The target is a PAS domain-containing protein from Aquimarina.

Target sequence: MKELRGYDEMMSGYYEKMSNHMLPLLSWEFYGEHHASLENFKDDLSALTKLTKNWMFEADYQNELIDKQSVIVVTSPSLEIVYASKNMKKMNGYDPKEVIGNSPKMFQGTNTCSVTSAKVRDAINNEKPFEVSILNYRKDNTTYKCLIKGYPVRDKKGKLVNYIAFEKAA

Starting minibinder: PSPEEKAVLLELYEEASEMKEDLEKELEELEELKKSGELKEKIAEYFINSTEINIEIAEEMMEDLESRYNQ

Here is the predicted structure of the unmutated complex.
């Protein structure tokens, strides 16, 4: 698969050779966004297929990623992040690689409501689904309201093996 | 345009042509994934539509570059 040069990189090499009136006003940023979106979706779908193979939990992951634009986060039973979908970066500024191994608490901050956080902890301790709107912090420290639908995940033998969350910025 | 400017315009045209060829292959793959059921119809149509829009953009780029080359 051929990687595309950025518009700025390509045009910088041509400015010395071109008069201003001959410079094209072309941009393929739309193409670059399309290509990245499709590649990220394919990578996420492949990863989720493997991760969820022995789960009893089912969801329409294609619809979540594309139609609903949900960010998907999966943790171990001890709440260590083991997977995050590629569209996370657009939501909160983190690459998935940066969040693997951390607690989802990494997204909370000073103004996050402690009552809401306690509600999530209680649902997790009782291995129950939850749905909350919580104030989260992006990598650049700006805030946003995050709607989170979280679910305990059991394997086909009934053992708790993961938590999965579907997240959207409001 | 100068001979040097024409050479640059030709290079840009060839880049756009390669983008179009890649997009056409992508479109074929998406249609196959839709037909096989590996992609749900709505999801496949979303990406097919986006791919078709990008093909049109590449064609417009090629037309603009050709027009500038022939000035």
């Amino acid at each position: 698969m051929k990687e595309l040069r950025g518009y700025d990189e390509m045009m910088s090499g041509y400015y010395e050779k071109m008069s201003n009136h001959m410079l094209p006003l072309l941009s393929w940023e739309f193409y670059g966004e399309h290509h990245a979106s499709l590649e990220n979706f394919k990578d996420d779908l492949s990863a989720l297929t493997k991760l969820t193979k022995n789960w009893m939990f089912e969801a329409d992951y294609q619809n979540e990623l594309i139609d609903k634009q949900s960010v998907i986060v999966v943790t171990s039973p001890s709440l260590e992040i083991v997977y995050a979908s590629k569209n996370m970066k657009k939501m909160n500024g983190y690459d998935p690689k940066e969040v693997i191994g951390n607690s989802p608490k990494m997204f909370q901050g000073t103004n996050t409501c402690s009552v809401t956080s306690a509600k999530v902890r209680d649902a997790i301790n009782n291995e129950k689904p939850f749905e909350v709107s919580i104030l989260n912090y992006r990598k650049d420290n700006t805030t946003y309201k995050c709607l989170i639908k979280g679910y305990p995940v059991r394997d086909k033998k009934g053992k708790l093996v993961n938590y999965i969350a579907f997240e959207k910025a409001a | 345009p100068s001979p040097e400017e024409k050479a640059v315009l030709l290079e840009l045209y060839e880049e756009a042509s390669e983008m179009k060829e890649d997009l056409e292959k992508e479109l074929e793959e998406l249609e196959e994934l839709k037909k096989s059921g590996e992609l749900k119809e709505k999801i496949a149509e979303y990406f097919i539509n986006s791919t078709e829009i990008n093909i049109e953009i590449a064609e417009e780029m090629m037309e603009d570059l050709e027009s500038r080359y022939n000035q």

Every structure and binding outcome here is a computed prediction, and none has been tested by experiment.

The first variant combines E5D, M19Q, L23I and L30M, and it ranks far worse than the starting design. It cannot be placed reliably, so only the old contacts offer clues. Binder Glu5 hydrogen-bonds to target Ser19, which a shorter aspartate may not reach, and binder Met19 lies against target Trp28 and Tyr31, which may suit glutamine less well.

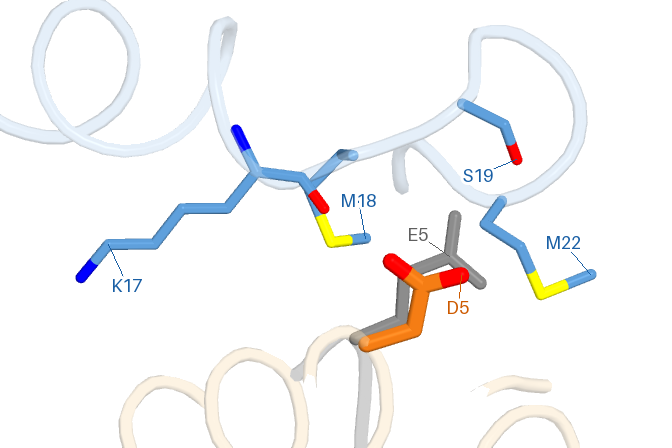
E5D near target Lys17, Met18, Ser19 and Met22, with the old side chain gray, the new one orange and target residues blue. Only one of the repeated predictions is pictured each time, with dashes for its possible hydrogen bonds; the description keeps to bonds found in a majority of the models.

With V8E, S50K and D64F, the modelled interaction gets stronger. The binder shifts, and its Glu8 hydrogen-bonds to target His21, whereas valine touched Tyr14, Lys17 and Met18. Binder Phe64 meets target Leu23, plausibly a better hydrophobic match than aspartate made with Leu26. The gain comes even though position 50 gives up its hydrogen bond to target His34. All three substitutions enter the working design, with no way to divide the credit.

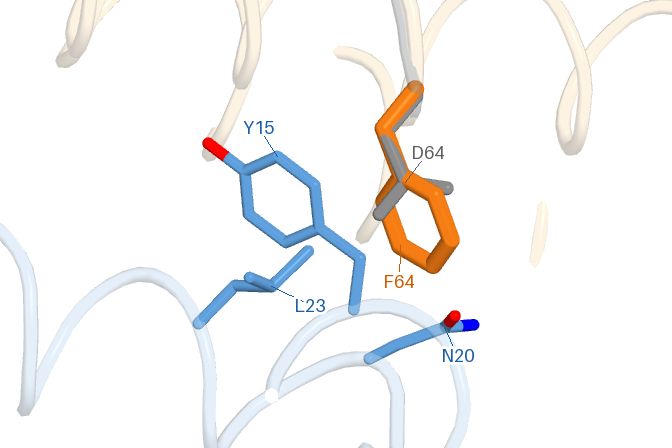
D64F beside target Tyr15, Asn20 and Leu23.

A variant carrying E8A, L12F, K40A and E60D scores far below the working design, and its position on the target is uncertain. Alanine can supply neither binder Glu8's hydrogen bond to target His21 nor binder Lys40's salt bridge to target Asp60. Either loss could matter, as could the added bulk where binder Leu12 met target Pro24.

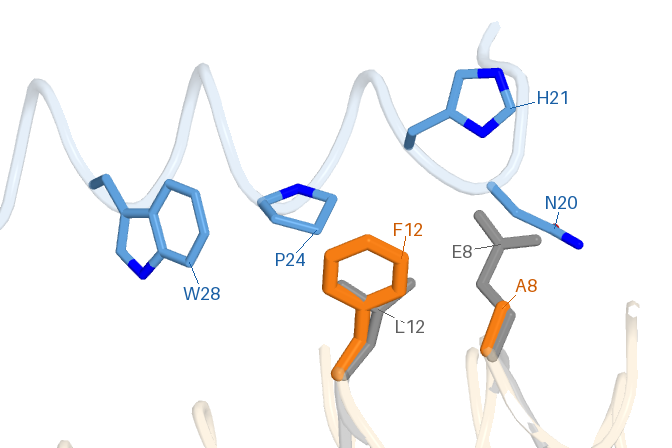
L12F and E8A near target Asn20, His21, Pro24 and Trp28.

L12I, E18K, T51V and F64E together are expected to make a weaker binder. In a shifted pose, binder residue 12 leaves target Pro24 for Lys17 and His21. Binder Val51 lacks the hydroxyl that bonded to target His34, and binder Glu64 only grazes target Leu23, so both polar and hydrophobic losses may contribute.

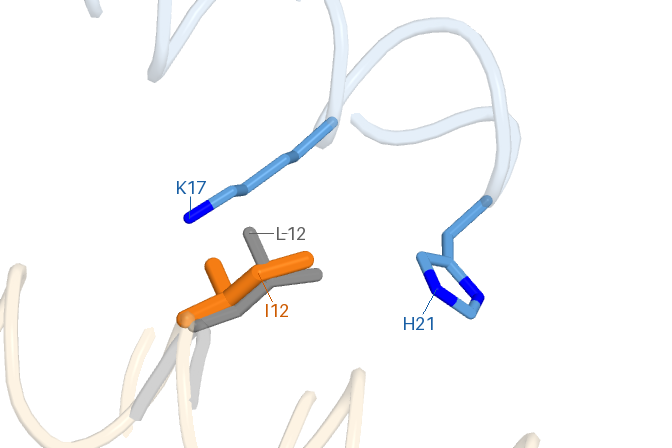
L12I with target Lys17 and His21.

Next come E8T, E38D, L39W and F47M, which rank far worse. Binder Trp39 reaches target Leu38, Phe41, Lys42, Leu45 and Ile66, where leucine touched only Phe41. However, the binder moves: its Met47 misses target Leu38, its Thr8 has no lasting contact, and its Leu12 leaves target Pro24. More contact at one position does not guarantee a better interface.

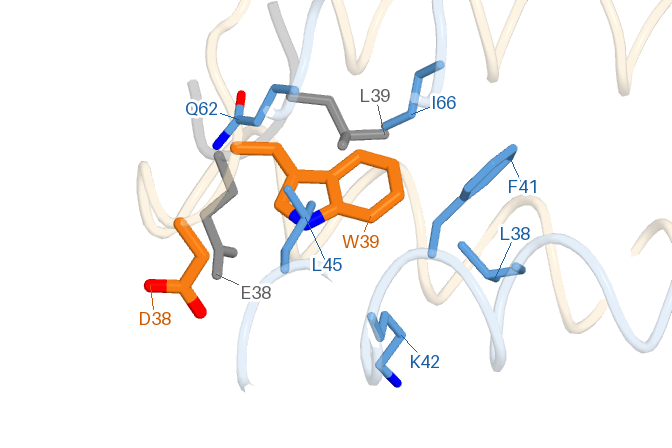
L39W and E38D among target Leu38, Phe41, Lys42, Leu45, Gln62 and Ile66.

The modelled interaction weakens with E15G, K42H and Y46K. Binder Lys46 forms a salt bridge with target Asp67 in place of tyrosine's contact with Ile66, while binder position 42 trades its own bridge to Asp67 for a hydrogen bond. The pose changes too, and binder Gly15 and Leu12 lose target Trp28 and Pro24, respectively.

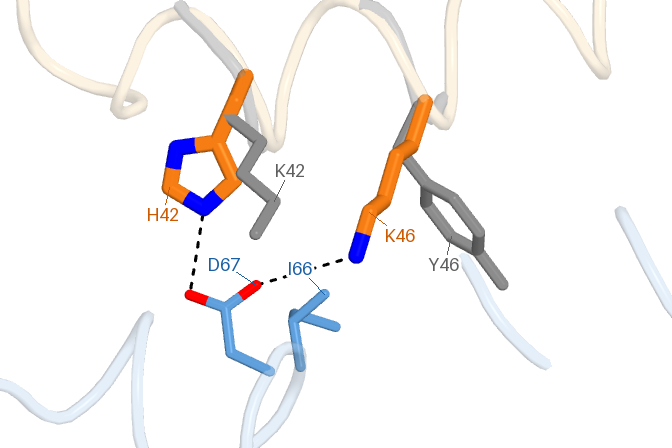
K42H and Y46K beside target Ile66 and Asp67.

E15S, F47L, E60A and F64L give a variant that scores far below the working design. In a displaced pose, binder Leu47 keeps target Leu38 and Phe41 but loses Ile66, and binder Leu64 merely brushes target Leu23 and Pro24. Leucine preserves hydrophobicity, but may fill these sites less well than an aromatic ring.

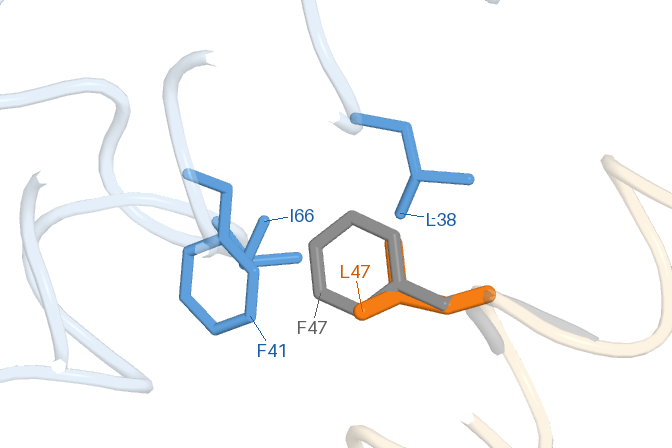
F47L against target Leu38, Phe41 and Ile66.

The combination of E15G, L39I, Y46K and N54L is expected to be a stronger binder. In the second helix, binder Leu54 nestles against target Phe30, Tyr31 and His34, where asparagine touched only His34. Binder Lys46 pairs with target Asp67, binder Ile39 keeps the contact with target Phe41, and binder Gly15 has little contact left with target Trp28. E15G and Y46K also appeared in a lower-ranked variant, so the difference lies in adding L39I and N54L, keeping binder Lys42, or both. Leucine's fit among aromatic rings is a likely contributor. All four join the working design.

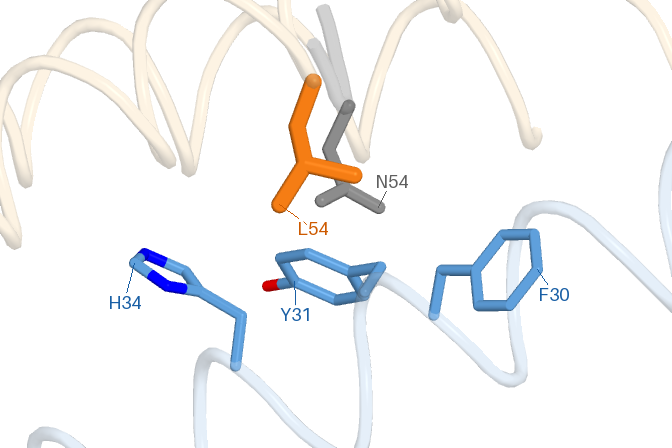
N54L with target Phe30, Tyr31 and His34.

A16L, E26D, I39L and M61Y make the modelled interaction much weaker. Binder Leu16 gains target Pro24, and binder Tyr61 adds target Leu23 to its neighbors. Against that, shortening binder residue 26 moves its hydrogen bond from target His34 to His35 and puts its negative charge near target Glu39, a possible source of repulsion. Binder Arg68 also loses its bond to target Asn20.

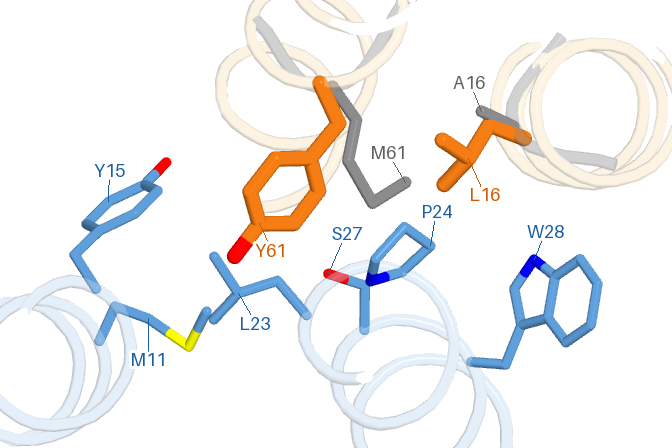
M61Y and A16L near target Met11, Tyr15, Leu23, Pro24, Ser27 and Trp28.

When E26D is combined with L33V and K40R, the variant ranks worse. Binder Asp26 again bonds to target His35 and approaches Glu39, while binder Arg40 preserves the salt bridge to target Asp60. The pose shifts, taking binder Leu12 and Met61 off target Pro24 and binder Leu54 off target Phe30. The recurring charge conflict casts suspicion on E26D, though it is never tested alone.

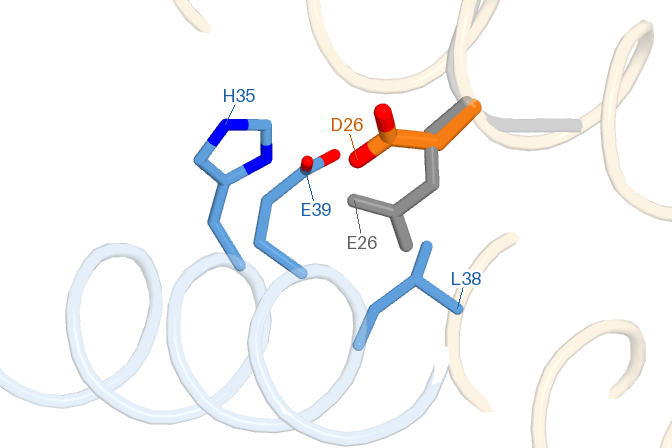
E26D beside target His35, Leu38 and Glu39.

L30K, E38D and F64M yield a far weaker predicted binder, with no dependable placement. L30K puts a charge where leucine lay against target Leu38, and F64M removes the ring that met target Leu23. Both could erode hydrophobic contact, but there is no reliable structure to confirm it.

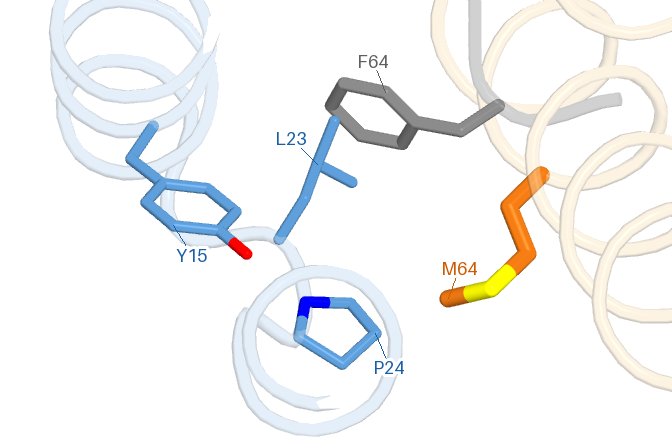
F64M near target Tyr15, Leu23 and Pro24.

With E14R, E56K and S67I, the ranking is essentially unchanged. Of the old side chains, only binder Glu56 even skims the target, at Leu4, and none of the new ones makes a lasting contact. This probably explains why two charge reversals matter so little. The working design stays as it is.

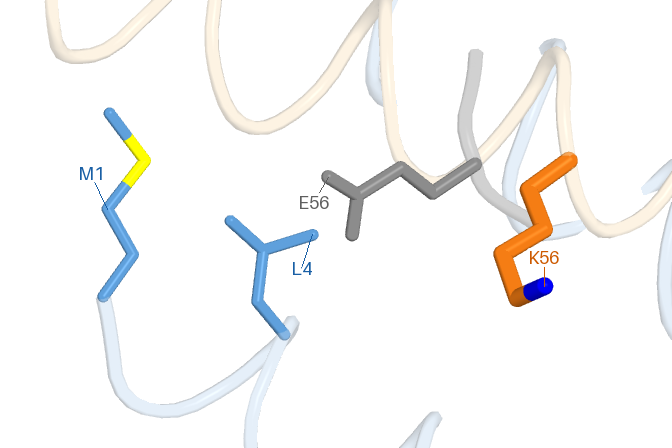
E56K near target Met1 and Leu4.

I39L, K46Y, L54N and F64D restore four starting residues, and the variant scores far below the working design. Binder Tyr46 returns to target Ile66, giving up the salt bridge to Asp67. Binder Asn54 exchanges leucine's aromatic contacts for a hydrogen bond to the backbone of target Tyr31, and binder Asp64 hardly reaches target Leu23. This supports the value of the replaced residues as a group.

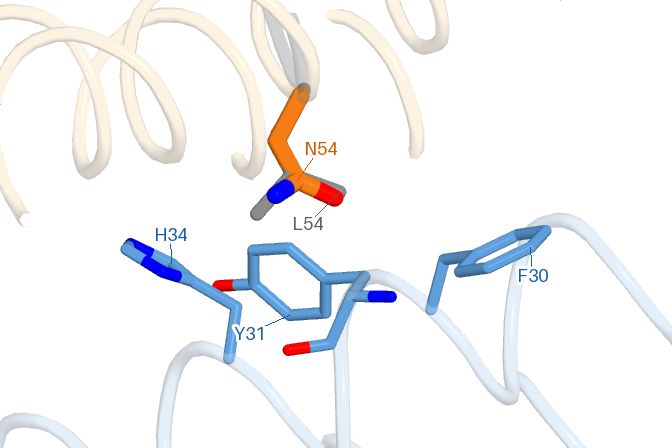
L54N with target Phe30, Tyr31 and His34.

Under L12W, M19L, F47L and F64V, the modelled interaction gets weaker. Binder Leu19 and Leu47 keep their predecessors' partners, and binder Trp12 adds target His21, so the contacts reveal no obvious penalty there. The visible losses lie elsewhere: binder Val64 leaves target Leu23 for Glu16, binder Met61 loses target Pro24, and binder Glu26 switches from target His34 to His35.

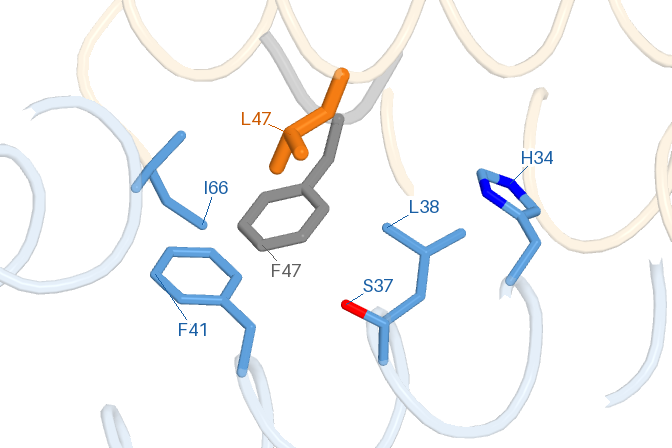
F47L among target His34, Ser37, Leu38, Phe41 and Ile66.

A variant with E8P, L30F, E38D and K40R ranks far worse. Binder Asp38 and Arg40 retain their backbone bonds to target Gln62, and binder Phe30 extends from target Leu38 to Phe41 and Lys42. Binder Pro8, however, loses target His21 and may distort the first helix. As the binder moves, its contacts from Leu12 to target Pro24, Glu26 to target His34 and Arg68 to target Asn20 all disappear.

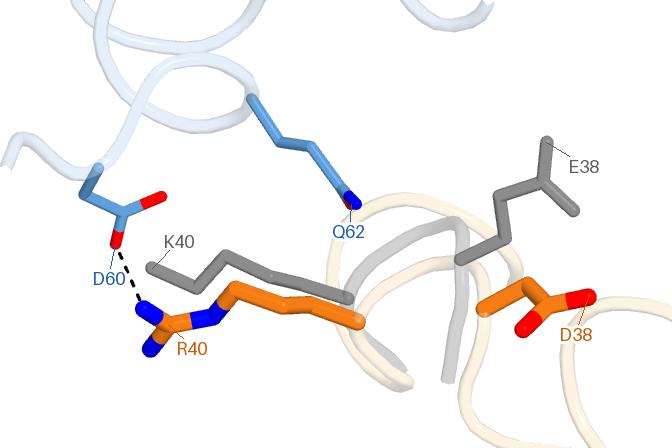
K40R and E38D beside target Asp60 and Gln62.

The best design overall carries V8E, E15G, L39I, Y46K, S50K, N54L and D64F. It ranks far better than the start, and its interface is predicted with confidence.

Final sequence: PSPEEKAELLELYEGASEMKEDLEKELEELEELKKSGEIKEKIAEKFINKTEILIEIAEEMMEFLESRYNQ

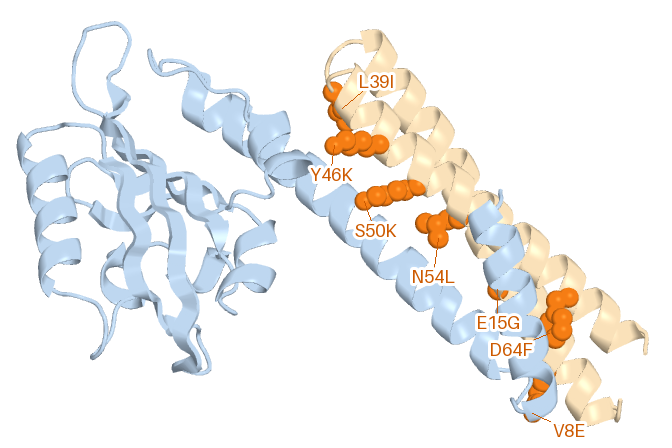
The final complex, with the target pale blue, the binder pale orange and side chains that differ from the start as orange spheres.

The predictions favor hydrophobic side chains on three parts of this target, although substitutions always came in groups and individual preferences remain inferences. Binder Leu12, Met61 and Phe64 cover the region of target Leu23 and Pro24. Binder Met19, Leu23 and Leu54 meet the aromatic stretch of target Trp28, Phe30, Tyr31 and His34. Binder Leu30, Ile39, Ile43 and Phe47 share target Leu38, Phe41 and Ile66.

Around these patches, the models favor well-matched polar partners: binder Glu8 for target His21, Glu26 and Thr51 for target His34, and Arg68 for target Asn20. Binder Lys40 and Lys46 complement target Asp60 and Asp67, while the binder's loop backbone bonds to target Gln62. Binder positions 14, 56 and 67 appear tolerant.

The predictions discourage replacing binder Glu8, Phe47 or Phe64, shortening binder Glu26, and accepting extra contacts in a pose that pulls binder Leu12 away from target Pro24. E38D also calls for caution: every variant containing it ranks far worse, although its own contacts do not explain why.